A nanobody against a helix and a strand of XPR_3720

The surface this nanobody covers is a helix and a neighboring strand of the UPF0102 protein XPR_3720 from Xanthomonas arboricola pv. pruni. The helix displays small alanines among longer side chains, and the strand offers backbone groups for hydrogen bonding.

The target sequence is: MPAARQQRGAAVEAAARALLEQAGLRLVVGNANYRGGELDLVMRDGQALVFVEVRYRRDNRFGGGAASVDARKRRKLVLAAQLFLAHHPALATLPCRFDVVEASGEPPVLNWIRDAFRADDC

The starting nanobody is: QVQLQESGGGLVQAGGSLRLTCALSERASSADTLGWFRQPPGKEREFVASLRLSDGRTHYTDSVKGRFTISRDNAENTLYLQMNSLKTEDTAVYYCAAIESLDDNGYTVRVYWGQGTQVTVSS

The two are predicted to dock like this:
């Protein structure tokens, strides 16, 4: 059911935000949509700007090793982050990183992977 | 198994107040964080408030800050959401959640959801 899958994705994204906020990150913006792609969550971790990809996996239930985001998706995320920073110049000088929150199973298990991949010009 | 049951929803006029209650099973004592989420009509489920059990630290989404208060009664194993100065945009199904850490650093968690209680704020 596409609608049920979309609602599960949103519930997982809301839980991911709660996880990150309890760890001390602060929300800058959620669900930012730009022509180059979407950013699920943009957060601050102290002086760092953190772009968070939230994804639900049905196939691979092993954590850690399945944390990689494929190269095409990484490029789309990097472009979306660059467009976000162009529209928010006050944030553009902050160091930044990309994190992933993976979700699987029912009830869902969320796995937060800090600094999951690097972009040259964050 | 962790079980969560919400109650206290209903119809209220804008500006009014409601208190939501979430009864937690005794197995919910393994949770590190309790929370409230909501799903407005035609929209996605969103975070409202959370309470970390170890130190009582709370977090709120911006749209409810100053109006909503999350709290817990340890003796009754009950989580509350006091909602004041309600607005029509607060209309949603409200869900209780329990978040259990599966590792020592809190990077891996399991999330349990309740069944939801309807809150309707009329203008």
């Amino acid at each position: 059911m596409p609608a049920a899958r979309q609602q599960r994705g949103a519930a997982v994204e809301a839980a991911a935000r709660a996880l990150l906020e309890q760890a001390g990150l602060r929300l800058v913006v959620g669900n930012a949509n730009y022509r180059g792609g979407e950013l699920d969550l943009v957060m601050r971790d102290g002086q760092a700007l953190v772009f968070v990809e939230v994804r639900y996996r049905r196939d691979n239930r092993f954590g850690g090793g399945a944390a990689s985001v494929d190269a095409r998706k990484r490029r789309k995320l990097v472009l979306a982050a660059q467009l976000f920073l162009a529209h928010h110049p006050a944030l553009a000088t902050l160091p930044c990183r990309f994190d992933v929150v993976e979700a699987s199973g029912e009830p869902p298990v969320l796995n937060w992977i800090r600094d999951a991949f690097r972009a040259d010009d964050c | 198994q962790v079980q969560l049951q919400e109650s206290g929803g209903g119809l209220v006029q804008a500006g009014g107040s409601l208190r939501l209650t979430c009864a937690l099973s005794e197995r919910a004592s393994s949770a590190d964080t309790l929370g409230w989420f909501r799903q407005p009509p035609g929209k996605e489920r969103e975070f409202v408030a959370s309470l970390r059990l170890s130190d009582g630290r709370t977090h709120y989404t911006d749209s409810v800050k100053g109006r909503f208060t999350i709290s817990r009664d340890n003796a009754e194993n009950t989580l509350y959401l006091q909602m004041n100065s309600l607005k029509t945009e607060d209309t949603a199904v409200y869900y209780c959640a329990a978040i259990e850490s599966l590792d020592d650093n809190g990077y891996t968690v399991r999330v349990y959801w309740g069944q939801g209680t309807q809150v309707t704020v009329s203008s």

Numbering runs sequentially along each chain, without an antibody scheme. All structures here are modeled, and the effects on binding are estimates that no experiment has tested.

At the outset, the binder's framework and its CDR1 and CDR2 loops meet the helix between target A10 and Q22, while CDR3 runs alongside target P107 to W112. Each variant is built on, and compared with, the best design so far, the incumbent.

What does Y107L, in CDR3, do to the predicted interaction? Nothing notable. Binder Y107 forms a backbone hydrogen bond with target W112 and lies against W112 and R114. Leucine preserves all of this, so the aromatic ring appears dispensable. The starting design stays.

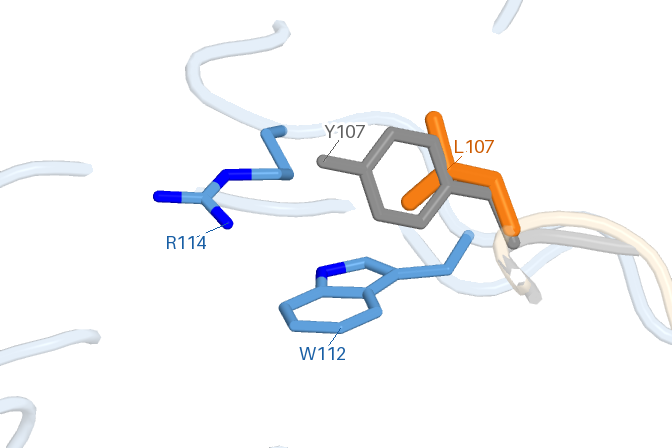
Y107L beside target W112 and R114, with the old side chain gray, the new one orange and target residues blue. Throughout, dashed lines are the polar contacts of just the one model drawn; some don't hold up in repeat predictions, and the text doesn't count them.

Does L102I, also in CDR3, improve predicted binding? No, it makes it worse. Binder L102 rests against target V109, and with isoleucine the model cannot place the binder reliably. The two residues are equal in size, but isoleucine branches nearer the backbone, so shape may matter here. Leucine remains.

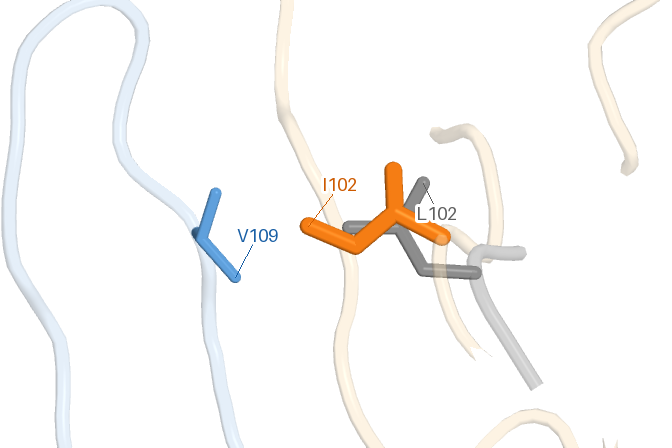
L102I laid onto the earlier design's pose, with target V109.

In the model, does I99F in CDR3 tighten or loosen the complex? It tightens it greatly. Binder I99 only grazes target A18, whereas phenylalanine settles against target A15, and binder V111 gains contact with target L110. Alanines leave room above a helix, which a broad ring plausibly fills. This variant becomes the incumbent.

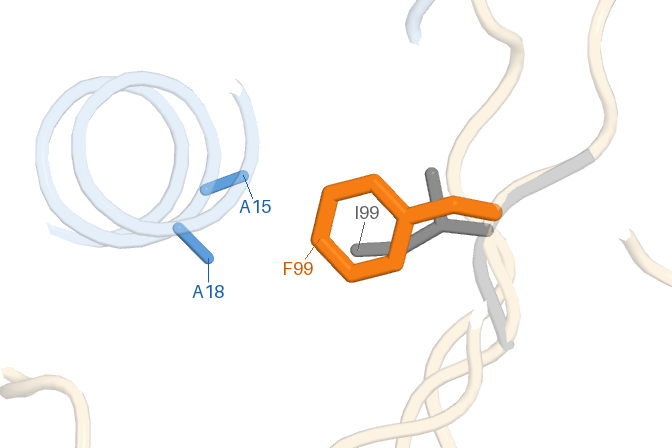
I99F with target A15 and A18.

Which way does predicted binding move with F99I and V109L together? Sharply downward, and the pair is dropped. Binder F99 had covered target A15, while binder V109, in CDR3, had touched target L19 and bonded to the backbone of L110. Now no dependable pose emerges. This variant differs from the well-placed starting design only by V109L, which suggests that leucine fits poorly between helix and strand.

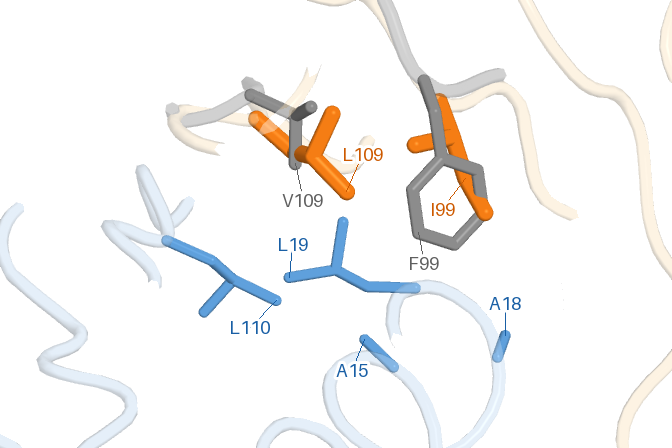
V109L and F99I with target A15, A18, L19 and L110.

Is L102G expected to enhance or reduce affinity? To reduce it greatly. Glycine removes the side chain that meets target V109, and the binder's placement becomes uncertain. Lost hydrophobic contact and a floppier CDR3 could both contribute. The incumbent stands.

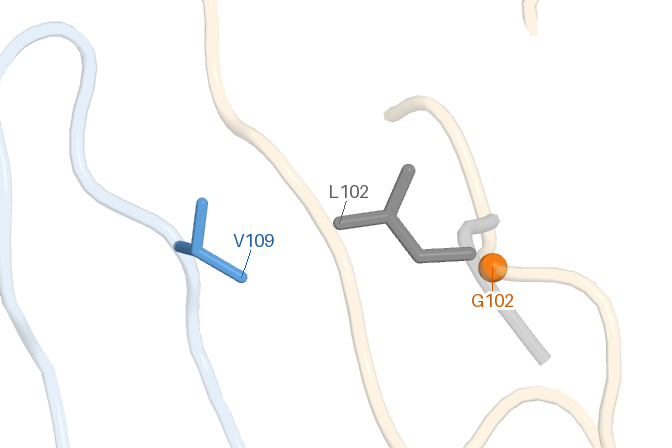
L102G with target V109.

What does D104P, in CDR3, do to the modeled interaction? It tightens it. Neither aspartate nor proline holds a lasting contact with the target, so the contacts do not explain the gain. Proline restricts the backbone and may steady the loop. D104P joins I99F in the incumbent.

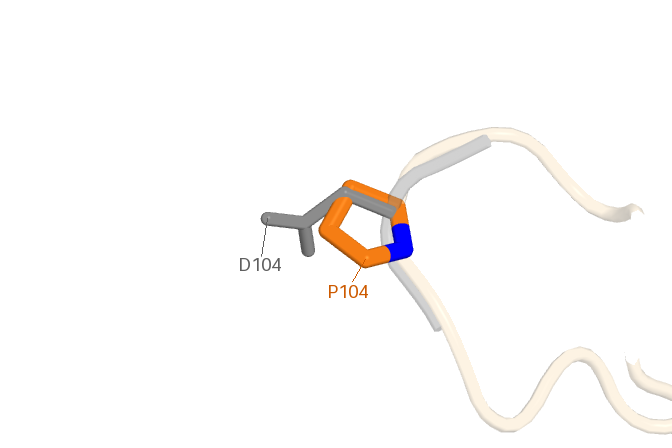
D104P, with no target residue near enough to be drawn.

Does V109G improve predicted binding? No, it makes it far worse. Binder V109 links target L19 on the helix with L110 on the strand, and with glycine the model finds no trustworthy arrangement. Both a larger and a smaller residue have now fared badly, so valine's size and preference for extended backbone probably suit this spot. Valine stays.

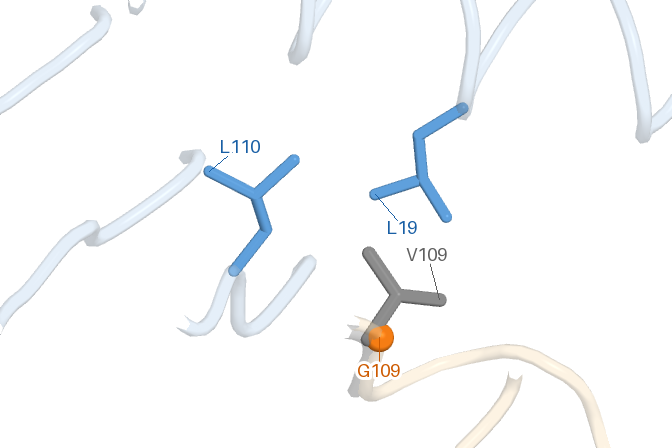
V109G with target L19 and L110.

Does T108S, in CDR3, tighten or loosen the computed complex? Neither. Binder T108 hydrogen bonds to target N111, and serine keeps both the hydroxyl and the bond. Threonine's extra methyl seems to add little, and the incumbent is unchanged.

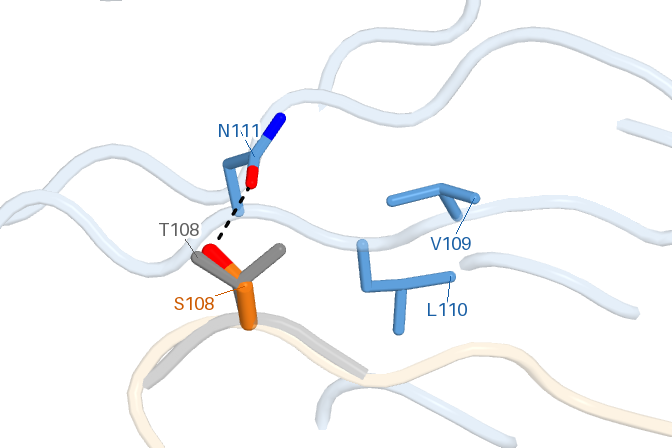
T108S with target V109, L110 and N111.

In which direction do L102N and Y112S, both in CDR3, take predicted binding? Steeply downward. Binder L102 and Y112 had leaned on target V109 and P107 respectively, and with the polar replacements no convincing pose is found. The earlier results at 102 make L102N a suspect, but the share of Y112S cannot be separated. Neither is kept.

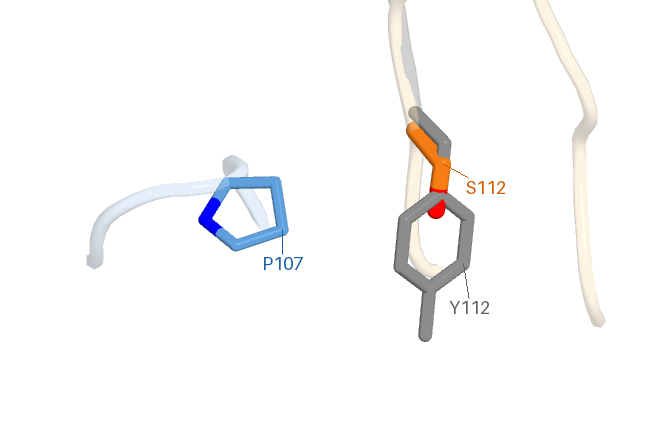
Y112S with target P107.

Is T108L expected to raise or lower affinity? It is expected to do neither. Leucine gives up the hydrogen bond to target N111 and instead lies against target V109 and N111. The new contact may offset the lost bond, or the bond may matter little. Threonine is retained.

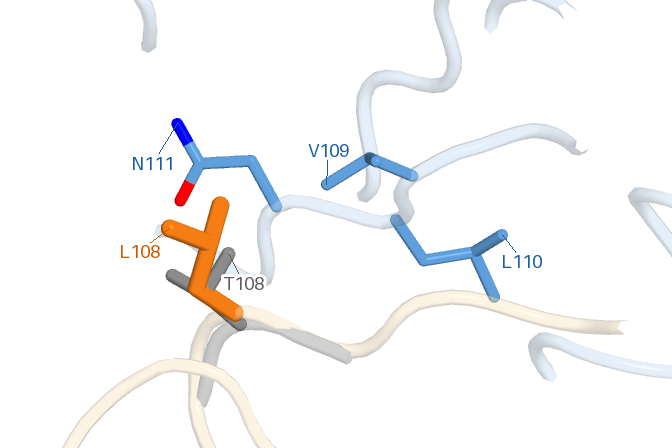
T108L with target V109, L110 and N111.

What do A31L and T33I, in CDR1, do to the predicted interaction? They tighten it. Binder position 31 makes no persistent target contact before or after. At 33, threonine touches target Q22, and isoleucine also reaches target L19. That hydrophobic pairing is a plausible explanation, though neither mutation is tested alone. Both enter the incumbent.

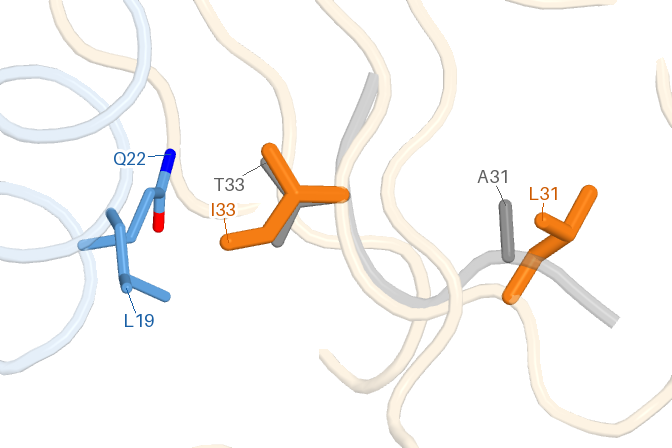
T33I and A31L with target L19 and Q22.

Do L51I in CDR2 and F99N improve modeled binding? No, they make it much worse and are discarded. Binder position 51 just brushes target Q22 either way. F99 now covers target A15 and A18, but asparagine holds neither. Binder I33 loses target L19, and binder R57 loses its backbone hydrogen bond to Q22. Binder H59 gains a bond to Q22, while binder E44 comes near the like-charged target E13. A polar amide is probably a poor partner for the alanines, though the two mutations are not separated here.

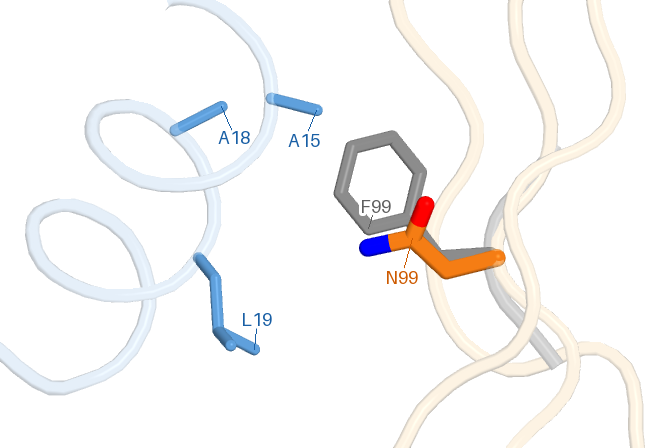
F99N with target A15, A18 and L19.

In the model, does F99I alone tighten or loosen the complex? Neither, and F99 stays. Isoleucine only skims target A15 and A18, and binder F37 loses contact with A18. Given the large earlier gain from phenylalanine, the contacts do not explain this tie. The mutations adopted since then may compensate, making the ring's value dependent on the rest of the binder.

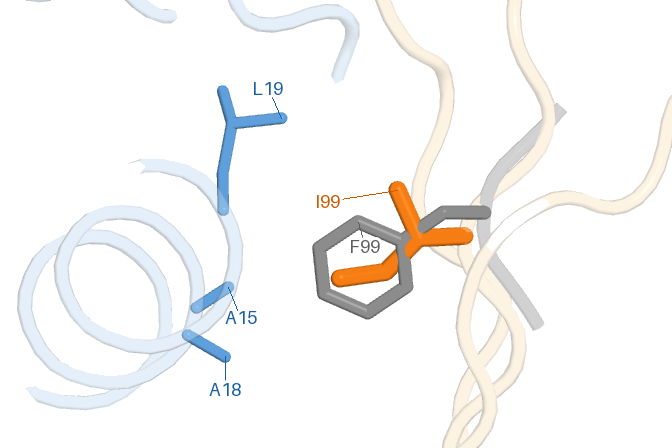
F99I with target A15, A18 and L19.

Which way does S50Y, in CDR2, move predicted binding? Far downward. Binder S50 sits against target Q22 and hydrogen bonds to it. Tyrosine touches target E21 and Q22 but forfeits the bond. Elsewhere, binder I33, E44 and F47 lose target L19, A10 and R17 respectively. Losses spread along the helix suggest that the bulky ring pushes the binder out of position. Serine remains.

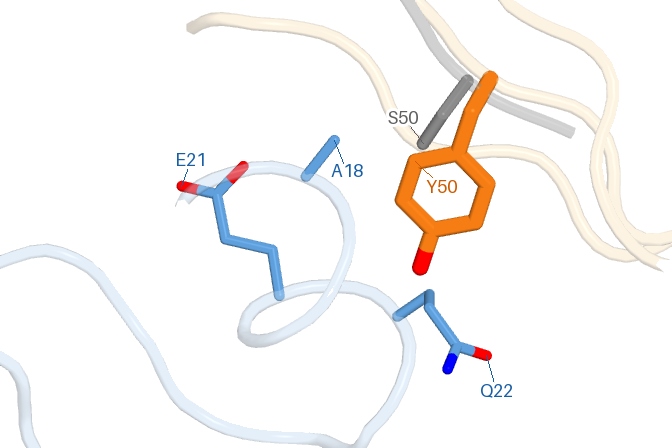
S50Y with target A18, E21 and Q22.

Is Y107I expected to enhance or reduce affinity? Neither. Isoleucine keeps the backbone hydrogen bond and the contact with target W112, while letting go of target R114. Taken with Y107L, this suggests that neither the ring nor the R114 contact is essential. The incumbent keeps tyrosine.

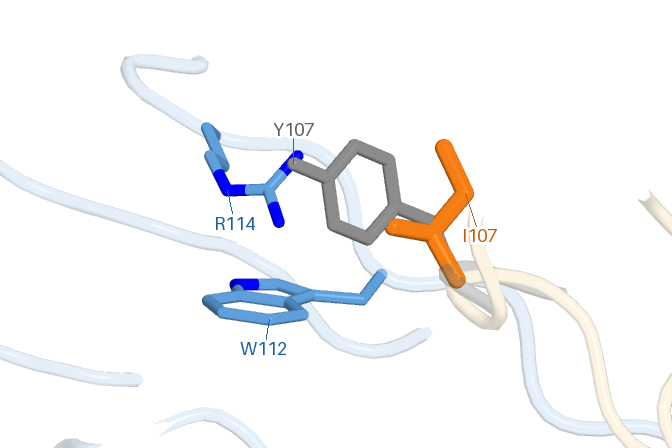
Y107I with target W112 and R114.

What do L51I and the CDR3 mutation G106R do to the computed interaction? Nothing notable, so neither is adopted. Binder positions 51 and 106 remain at the fringe of target Q22 and L19 respectively. Binder R52 gains contact with Q22, and binder H59 a hydrogen bond to it, without evident benefit. Since L51I is tolerated here, F99N looks the likelier cause of the earlier decline.

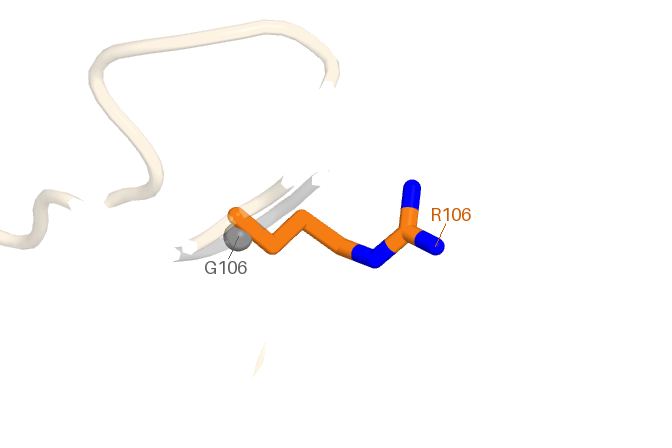
G106R, with no target residue close enough to be drawn.

Do V111W and Y112M, in CDR3, improve predicted binding? No, they make it far worse. Binder V111 had bonded to the backbone of target P108 and touched L110, with binder Y112 against target P107. The variant has no reliable pose. Tryptophan may crowd the site, or methionine may replace the ring poorly, and the pair cannot tell us which. The incumbent holds.

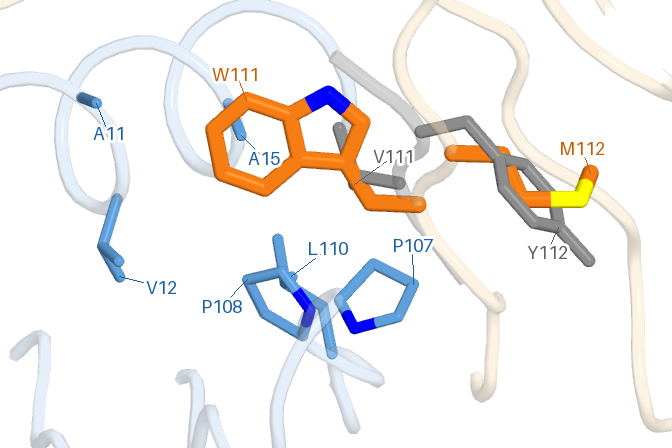
V111W and Y112M with target A11, V12, A15, P107, P108 and L110.

Does T58R, in CDR2, tighten or loosen the modeled complex? Neither. Threonine and arginine both make only glancing contact with target Q22, so the added length and charge apparently find no useful partner. T58 is kept.

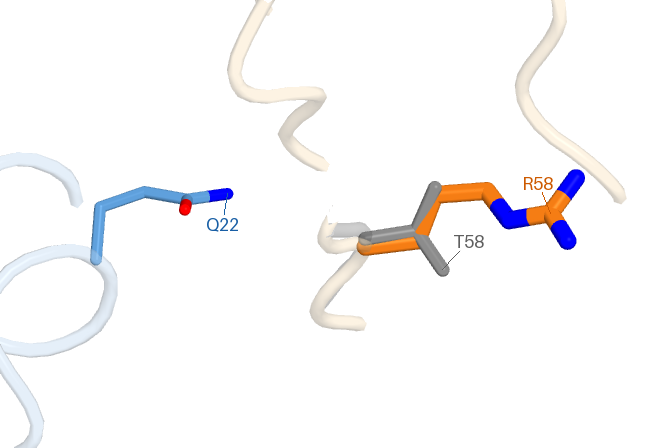
T58R with target Q22.

The best design overall carries A31L, T33I, I99F and D104P. It is predicted to bind far better than the start, and its interface is modeled with confidence.

Its sequence is: QVQLQESGGGLVQAGGSLRLTCALSERASSLDILGWFRQPPGKEREFVASLRLSDGRTHYTDSVKGRFTISRDNAENTLYLQMNSLKTEDTAVYYCAAFESLDPNGYTVRVYWGQGTQVTVSS

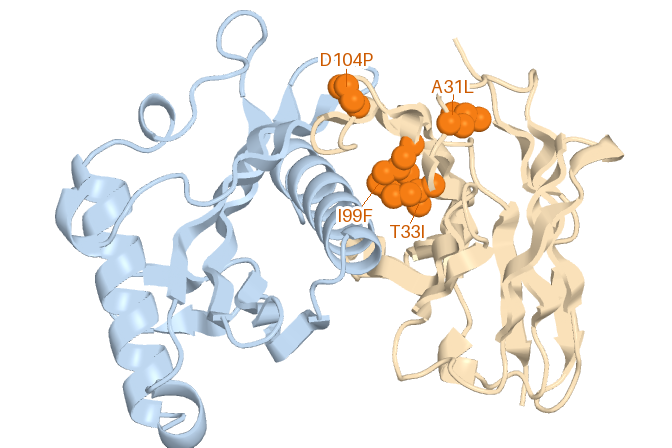
The whole final complex, with the target pale blue, the binder pale orange and side chains that differ from the start as orange spheres.

So what does this target want from a binder? Along the strand, the predictions favor an extended CDR3 in which binder 107, 109 and 111 pair backbone to backbone with target W112, L110 and P108. They favor valine at binder 109 and leucine at 102, where even close relatives fare badly. Binder V111 and Y112 are best left in place, although they were changed only in combinations. There is more freedom at 107, which accepts tyrosine, leucine or isoleucine, and at 108, which accepts threonine, serine or leucine.

Along the helix, the predictions favor hydrophobic cover. Binder 99 lies over target A15 and A18, with phenylalanine the safest choice and isoleucine comparable in the later design. Binder I33, adopted together with L31, reaches target L19. Framework F37, F47 and W113 also cover the helix, but were never varied. At the helix end, target Q22 takes hydrogen bonds from binder S50, R52 and R57, and position 50 appears to need a small side chain. Away from direct contact, proline is favored at binder 104.

The models argue against bulk at binder 50, glycine at 102 or 109 and, less certainly, a polar residue at 99 or a large one at 111.